# Editing a nanobody against a Streptomyces ANTAR domain-containing protein

The target, an ANTAR domain-containing protein from Streptomyces (possibly one domain of it): MELERKVSQLERAVESHAAVDQAIGIVVAVGKLTPDQGWTVLRETSQHTNTKLSRIADMIVAWGCAGDLPEEIRRELDASLARAQAKSNCAEAPG

The starting nanobody, numbered sequentially along its chain: EVQLVESGGGVVQPGGSLRLSCVASRIPFEIYFMAWYRQTPGNQRDWLATISRRGTTYYADSVKGRFTVSRDNAKNTVYLQMNSLRPEDTALYYCRDHDDDYWGQGTLVTVSS

This is the structural model for those sequences.
């Protein structure tokens, strides 16, 4: 029982933190952003909703699969995407 | 509880270099993204750089090309190598994990001639 509980806790931690990488990719694709901007969007969404980044990441991965995202999270995600898109043009060549 | 201890700050001339260290007590350290921030008095903390659990790095435009983040999972340590320092880099520097629960005391970097 103790070992099973610890293994389950570790498995959930690993899965949650692995989702951060996936969520960055989803945000980059959806927003047409650079990877640096994708990280910023994820971080800002977490900060503005007072929600742990790992949980935001899980929600974004689930949203990518099924299209469901809590309204407060979606609103902050959209706001951060808009800010990043206004600064970025991933299609524009440097220099 | 996560304990994050930043060190390596100091006084350096413009154009100089410093390497900051951040030792984390969180286990397992290796599954966390680690990030560096800085703050000047009266301003919000600015994100600078992040390193993923696999070593992929992300940088704010203001430091890209000058700062390099790295990690040593065996030592539970993340580093920020700062090159080509400018007076505007003067700030208190902090590290955090990606769940962003706590701020440490930070380490002060002063860039002045």
């Amino acid at each position: 029982m103790e070992l099973e509980r610890k293994v389950s806790q570790l498995e959930r931690a690993v899965e949650s933190h692995a989702a951060v990488d996936q969520a960055i990719g989803i945000v980059v694709a959806v927003g047409k952003l650079t990877p640096d901007q994708g990280w910023t969007v994820l971080r800002e969404t977490s900060q503005h909703t007072n929600t742990k980044l790992s949980r935001i990441a899980d929600m974004i991965v689930a949203w990518g699969c099924a299209g469901d995202l809590p309204e407060e999270i979606r609103r902050e995600l959209d706001a951060s995407l808009a800010r990043a898109q206004a600064k970025s043009n991933c299609a524009e060549a440097p220099g | 509880e996560v304990q994050l201890v930043e060190s390596g700050g100091g006084v350096v001339q413009p154009g100089g270099s410093l390497r900051l260290s951040c030792v984390a007590s969180r286990i397992p350290f290796e599954i966390y993204f680690m990030a560096w921030y800085r703050q000047t008095p009266g301003n919000q903390r600015d994100w600078l750089a992040t390193i993923s659990r696999r070593g992929t790095t992300y940088y704010a435009d203001s430091v890209k090309g000058r700062f390099t983040v790295s990690r040593d999972n065996a030592k539970n340590t993340v580093y920020l190598q700062m090159n080509s320092l400018r007076p505007e880099d003067t700030a208190l520097y902090y590290c955090r994990d990606h769940d962003d629960d706590y701020w440490g005391q930070g380490t002060l970097v002063t860039v002045s001639s």

All structures and outcomes here were predicted by computation, and none was measured in an assay.

## Y58H and Y59F

The first mutant changed neighboring tyrosines in the binder's CDR2. Tyr58 had packed against the target's Ile24, Pro35 and Trp39, while the backbone of Tyr59 hydrogen-bonded to the target's Asp36.

The modelled interaction got weaker, and the starting design remained the parent. The mutant could not be placed reliably. Phenylalanine can make the same backbone bond, so suspicion fell more on histidine, a smaller and more polar cover for a hydrophobic patch.

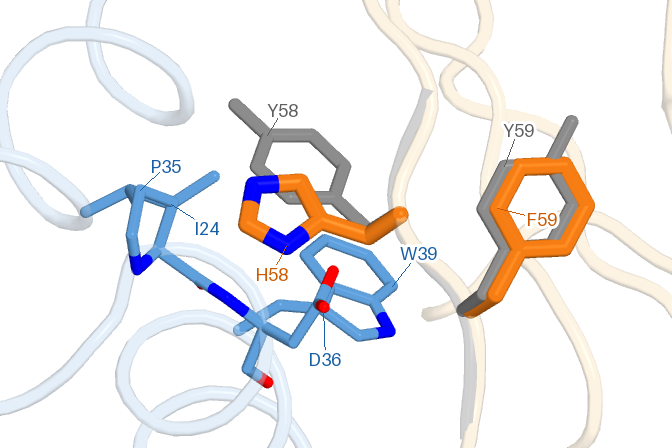
Y58H and Y59F laid onto the parent's pose near target Ile24, Pro35, Asp36 and Trp39, with old side chains gray, new ones orange and target residues blue. Only one of the repeated predictions is pictured each time, with dashes for its possible hydrogen bonds; the description keeps to bonds found in a majority of the models.

## R53F and D99N

Arg53 in CDR2 had touched the target's Ala18 and formed a salt bridge with its Asp21. Asp99 in CDR3 had rested against the target's Lys52 and hydrogen-bonded to its Ser54.

By the model, this mutant was less likely to bind, and it was dropped. Its position on the target was uncertain. Each edit removed a charge near an opposite one on the target, so either could have cost electrostatic attraction.

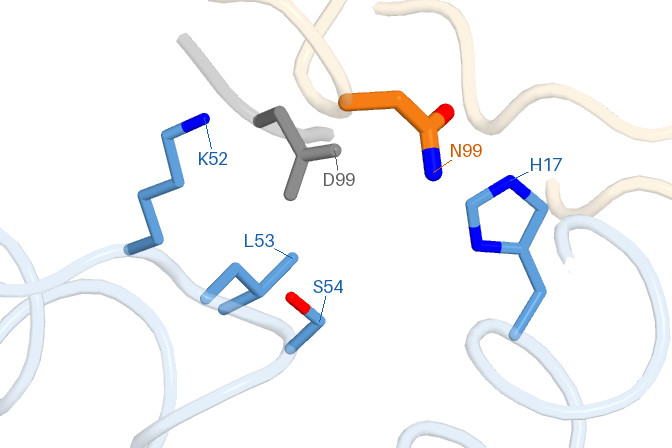
D99N with target His17, Lys52, Leu53 and Ser54.

## F33A and H98A

Phe33 in CDR1 had lain against the target's Val20, Asp21, Ile24 and Trp39. His98 in CDR3 had hydrogen-bonded to the target's His17 and packed against both it and the target's Leu53.

The predicted interaction weakened, so the parent stayed. No dependable binding mode emerged. Cutting both rings back to methyl groups probably left too little material to fill the middle of the interface.

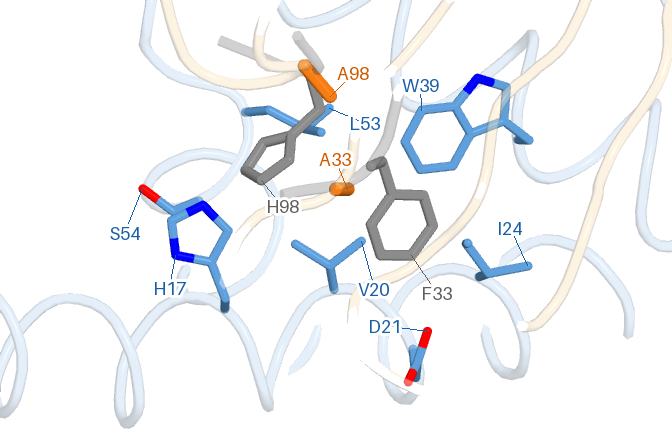
F33A and H98A among target His17, Val20, Asp21, Ile24, Trp39 and Leu53.

## I31R and Y32F

Both edits lay in CDR1. Ile31 had touched the target's Ala13, Val14 and His17, and Tyr32 had packed against and hydrogen-bonded to that histidine.

The modelled interaction was essentially unchanged, and the parent was retained. Arg31 touched only Val14, while Phe32 lay against Ala13 and His17. The binder's Phe33 gained a backbone hydrogen bond to His17, and its Asp99 lost its packing on the target's Lys52. Gains may have offset losses, and neither the isoleucine nor the tyrosine hydroxyl appeared essential.

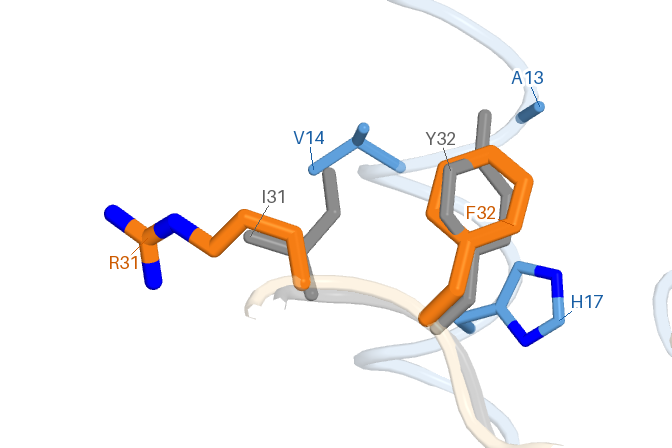
I31R and Y32F, with the parent laid onto the mutant's pose, beside target Ala13, Val14 and His17.

## F33R and D101E

This mutant put arginine in place of Phe33, which had covered the target's Val20, Asp21, Ile24 and Trp39. It also lengthened Asp101, the CDR3 salt-bridge partner of the target's Lys52.

Binding became less likely, by the model, and neither edit was kept. There was no trustworthy pose to inspect. Glutamate preserved the charge, so the more plausible problem was arginine's charged group on a largely nonpolar surface, even with Asp21 nearby.

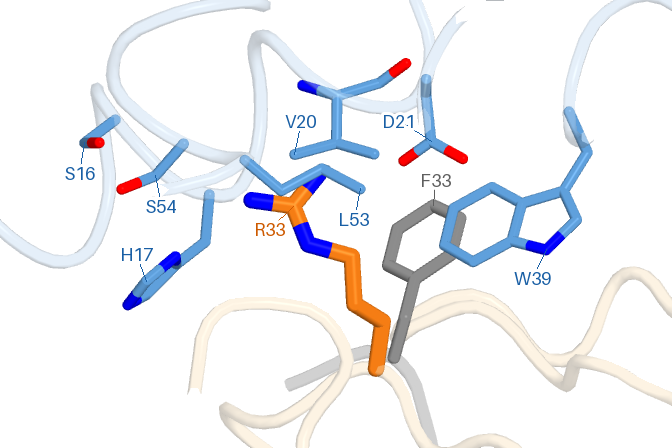
F33R laid onto the parent's pose near target His17, Val20, Asp21, Trp39 and Leu53.

## Y58Q and D99E

Glutamine replaced the Tyr58 ring that had rested on the target's Ile24, Pro35 and Trp39. Glutamate extended Asp99, which had met the target's Lys52 and Ser54.

The parent stayed, since the modelled interaction got weaker. The mutant found no convincing placement. Glutamine lacks a broad aromatic face, and the longer acid may have overshot its hydrogen-bonding partner.

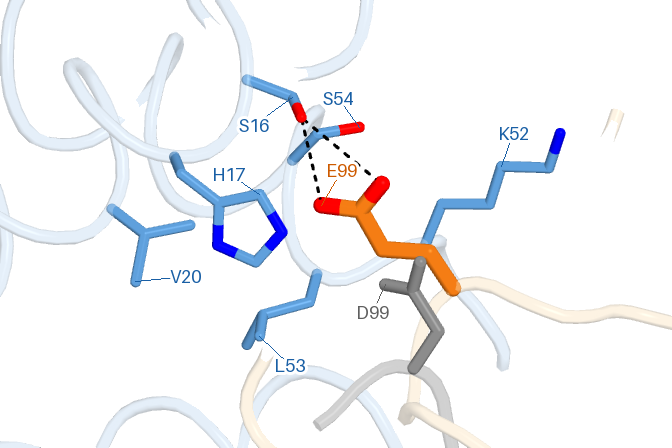
D99E near target His17, Lys52, Leu53 and Ser54.

## F33I and S52L

Phe33, against the target's Val20, Asp21, Ile24 and Trp39, became a branched aliphatic residue. Ser52 in CDR2, which had only grazed Asp21, became leucine.

The modelled interaction got stronger, and this mutant became the parent. Ile33 packed against His17 and Val20, while Leu52 lightly brushed Asp21, Ile24 and Trp39. Elsewhere, the binder's Asp97 gained a hydrogen bond to His17, His98 reached Trp39, and Tyr58 traded Pro35 for Asp36. The binder's Thr50 lost its hydrogen bond to Trp39, and Ile31 left His17. Two aliphatic side chains may have fitted this surface better than a ring and a serine, but their contributions could not be separated.

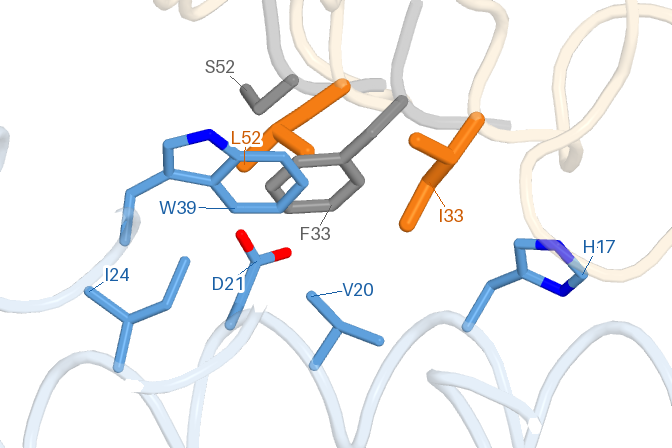
F33I and S52L with target His17, Val20, Asp21, Ile24 and Trp39.

## Y58N and D99E

In the new parent, Tyr58 had packed against the target's Ile24, Asp36 and Trp39. Asp99 had lain along the target's Lys52, Leu53 and Ser54, hydrogen-bonding to the backbone there and to the serine.

This mutant was much less likely to bind, by the model, and was discarded. Its pose was unresolved. As with the earlier glutamine, an amide probably could not replace the ring, though D99E accompanied both edits and could have caused both losses.

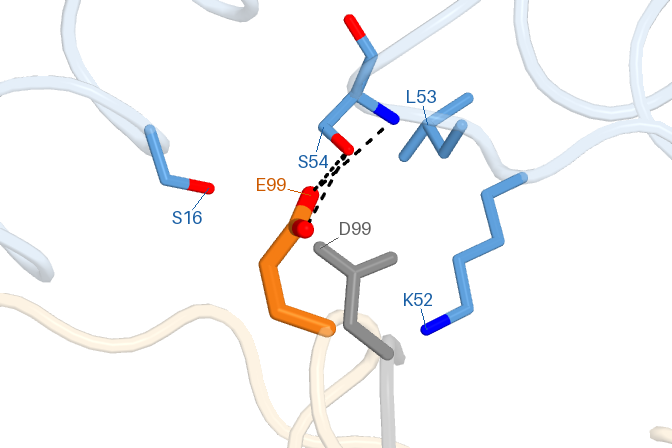
D99E beside target Ser16, Lys52, Leu53 and Ser54.

## T50D and R53K

Thr50 in CDR2 had packed against the target's Trp39. The binder's Arg53 had by now come to rest on the target's His17.

A weaker modelled interaction left the parent in place. No reliable complex was predicted. Lysine kept the positive charge, whereas aspartate brought a new charge against the tryptophan, where shedding its surrounding water may have been costly.

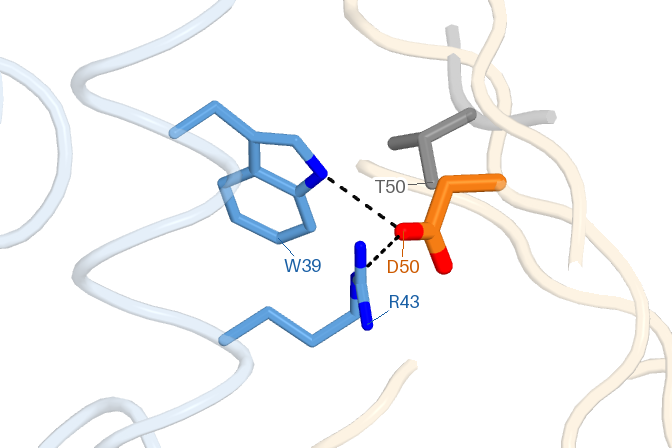
T50D near target Trp39 and Arg43.

## L52P and Y58W

Leu52 had made glancing contact with the target's Asp21, Ile24 and Trp39. Tyr58 had sat more firmly against Ile24, Asp36 and Trp39.

The predicted interaction got much weaker, and the edits were abandoned. The model could not settle on a placement. Proline may have distorted CDR2, or tryptophan may have been too bulky for the tyrosine's site.

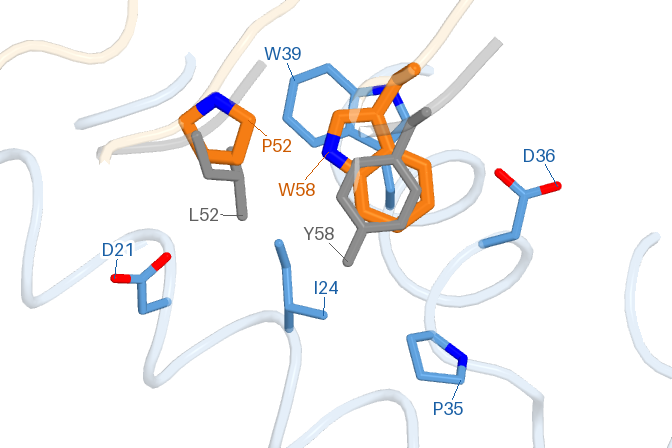
L52P and Y58W near target Asp21, Ile24, Pro35, Asp36 and Trp39.

## T50R and D99A

Thr50, against the target's Trp39, became a long cation. Asp99 lost the carboxylate it had presented to the target's Lys52, Leu53 and Ser54.

By the model, binding was far less likely, so the parent was unchanged. No credible pose was obtained. Arginine may have crowded the tryptophan, and alanine could not supply the aspartate's side-chain hydrogen bonds.

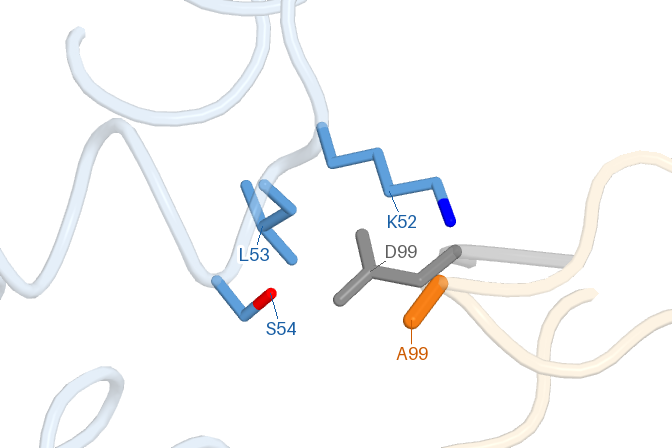
D99A laid onto the parent's pose beside target Lys52, Leu53 and Ser54.

## Y32N and T56S

Tyr32 had packed against the target's Ala13 and His17. Thr56 in CDR2 had made no consistent contact with the target.

The modelled interaction got much stronger, making this mutant the parent. The binder shifted, with Asn32 against His17 and Ser56 hydrogen-bonded to the target's Asp21. Ile33 left His17 for the target's Trp39 and Leu53, and Thr50 regained its hydrogen bond to Trp39. The binder's Pro28 and Ile31 lost contact with the target's Leu10 and Val14, respectively. The smaller side chains may have let the binder settle closer around Trp39 and Asp21, though neither edit was tested alone.

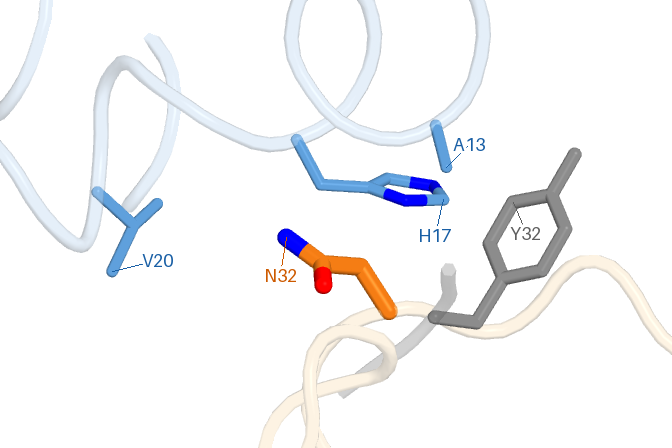
Y32N with target Ala13, His17 and Val20.

## T50V and Y59F

Each edit removed a hydroxyl. Thr50 had both packed against and hydrogen-bonded to the target's Trp39, while Tyr59 had bonded through its backbone to the target's Asp36.

The mutant was rejected as much less likely to bind, by the model. In a shifted pose, Phe59 kept the backbone bond, but Val50 could only pack against Trp39. The binder's Asn32 left His17, and the salt bridge from its Arg54 to the target's Asp21 disappeared. Small edits had apparently disturbed the fit well beyond their own positions.

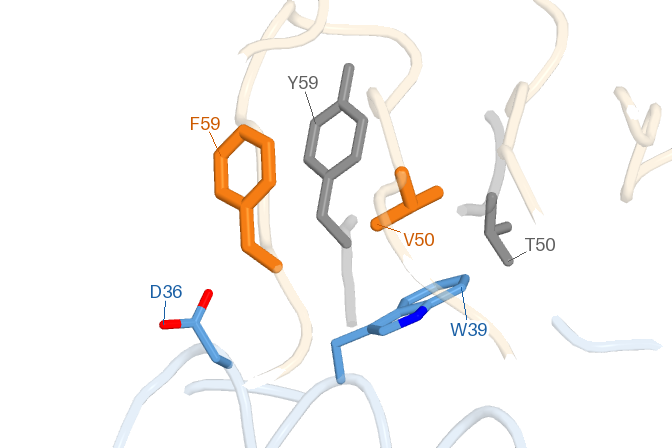
T50V and Y59F beside target Asp36 and Trp39.

## T50S and R53K

Serine removed a methyl group from Thr50, the packing and hydrogen-bonding partner of the target's Trp39. Lysine replaced the binder's Arg53, which had lain against the target's His17.

The modelled interaction weakened sharply, and the parent was kept. Ser50 preserved both kinds of contact, and Lys53 added a hydrogen bond to its packing on His17. However, Asn32 again left His17, and the binder's Arg54 lost its salt bridge to Asp21. These indirect losses may have mattered, as the edited residues' own contacts did not explain the result.

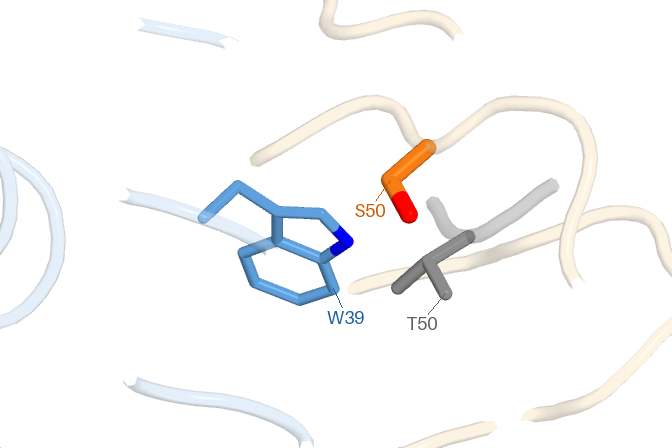
T50S beside target Trp39.

## T50I and Y59I

Isoleucine replaced both Thr50, hydrogen-bonded to the target's Trp39, and Tyr59, whose backbone had met the target's Asp36.

The model made this mutant far less likely to bind, and it went no further. Its orientation was uncertain. Ile50 added bulk and lacked a hydroxyl, while Ile59 may have altered how the neighboring backbone was supported.

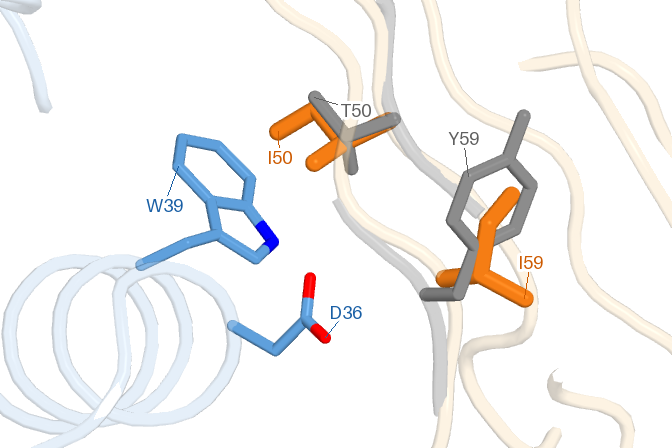
T50I and Y59I laid onto the parent's pose near target Asp36 and Trp39.

## N32A and L52I

Asn32 had touched the target's His17. The binder's Leu52 had by this stage packed against the target's Val20 and Asp21.

With a much weaker modelled interaction, the mutant did not replace the parent. The pose moved, leaving Ala32 without a stable contact and Ile52 against His17. The binder's Ile31 gained packing on Ala13 and a backbone bond to His17, and its Arg53 took over the Asp21 salt bridge from Arg54. The shorter residue at 32 or the different branching at 52 may have favored a poorer alignment.

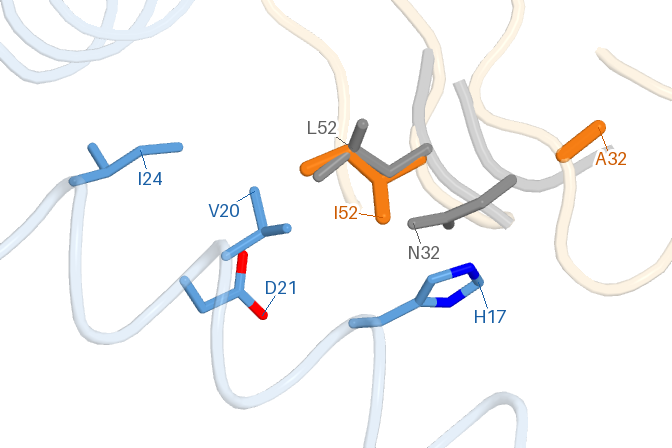
N32A and L52I with target His17, Val20, Asp21 and Ile24.

## I33L and D99Y

Ile33 had nestled against the target's Val20, Trp39 and Leu53. Asp99 had only skimmed the target's Lys52 in this parent.

Binding was much less likely, by the model, and both edits were dropped. Leu33 retained the same partners, while Tyr99 hydrogen-bonded to the target's Ser16 and packed against its His17 and Ser54. Meanwhile, the binder's Arg54 and Ser56 lost their bonds to Asp21. The new CDR3 contacts may have come at the expense of CDR2's grip.

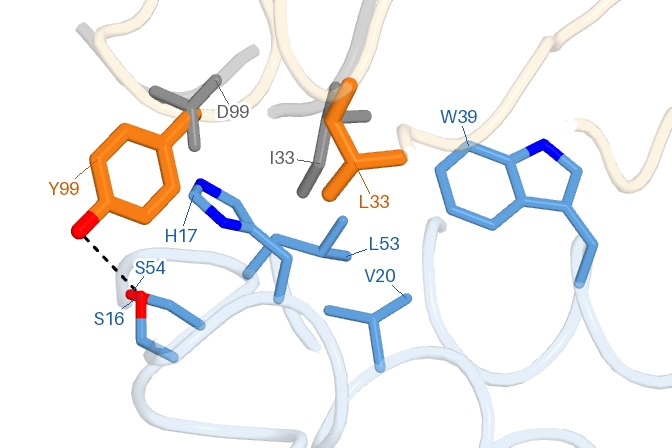
I33L and D99Y among target Ser16, His17, Val20, Trp39, Leu53 and Ser54.

## R53H and Y59K

The binder's Arg53 had packed against the target's His17, and the backbone of Tyr59 had hydrogen-bonded to the target's Asp36.

The predicted interaction became far weaker, so the parent stood. Both new residues kept those contacts, and the binder's Ile31 and Asp99 gained hydrogen bonds to His17. Yet Asn32 left His17, Ile33 left the target's Leu53, and Ser56 lost its bond to Asp21. Extra bonds to His17 apparently did not compensate for those losses.

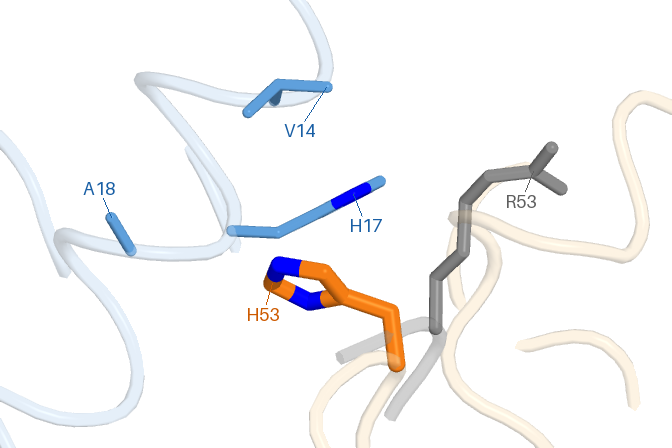
R53H near target Val14, His17 and Ala18.

## T50L and Y58W

Both edits enlarged residues facing the target's Trp39. Thr50 had hydrogen-bonded to it, and Tyr58 had spanned it together with Ile24, Pro35 and Asp36.

This mutant was much less likely to bind, by the model, and was set aside. No well-defined pose emerged. Added bulk may have crowded Trp39, and leucine could not replace threonine's hydrogen bond.

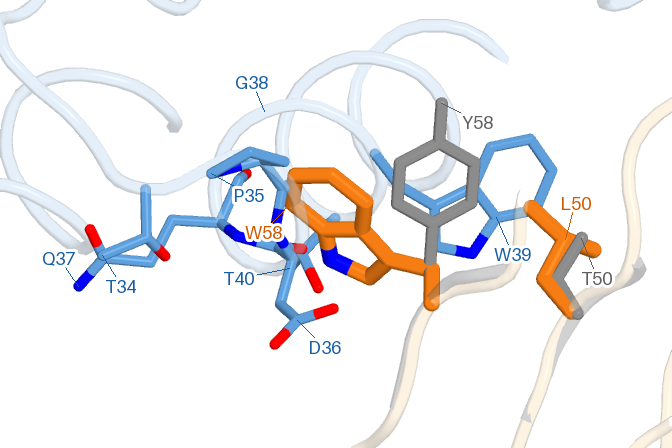
T50L and Y58W laid onto the parent's pose near target Pro35, Asp36, Trp39 and Thr40.

## The best design

The best design carried F33I, S52L, Y32N and T56S. Its modelled interaction was much stronger than the starting design's, although the interface was predicted with only moderate confidence.

Its sequence: EVQLVESGGGVVQPGGSLRLSCVASRIPFEINIMAWYRQTPGNQRDWLATILRRGSTYYADSVKGRFTVSRDNAKNTVYLQMNSLRPEDTALYYCRDHDDDYWGQGTLVTVSS

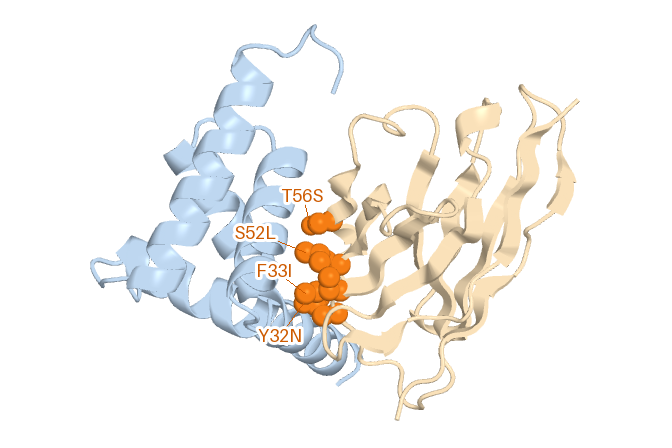
The whole final complex, with the target pale blue, the binder pale orange and side chains that differ from the start shown as orange spheres.

## What this target wants from a binder

The predictions favored close packing around the target's Trp39, supplied by the binder's Ile33, Trp47, Thr50, Tyr58 and His98. Trp47 and His98 also met the target's Arg43. A branched hydrophobic residue suited position 33, with Leu52 sharing its cover of the target's Val20. Every mutant that replaced Thr50 or Tyr58 fared worse, suggesting a compact, branched hydroxyl residue at 50 and a tyrosine-sized ring at 58. Because edits always came in pairs, these preferences remained inferences.

The favored design also gave the target's acids polar partners. Asp21 received a salt bridge from the binder's Arg54 and a hydrogen bond from its Ser56. Asp36 paired with the binder's framework Lys64 and the backbone of Tyr59. The binder's Asn32 and Arg53 packed against the target's His17.

The predictions argued against alanine or arginine at binder position 33, charge or extra bulk at 50, and replacing Arg53, Tyr59 or Asp99, even conservatively. They also argued against gaining contacts around His17 at the cost of the Arg54 and Ser56 bonds to Asp21.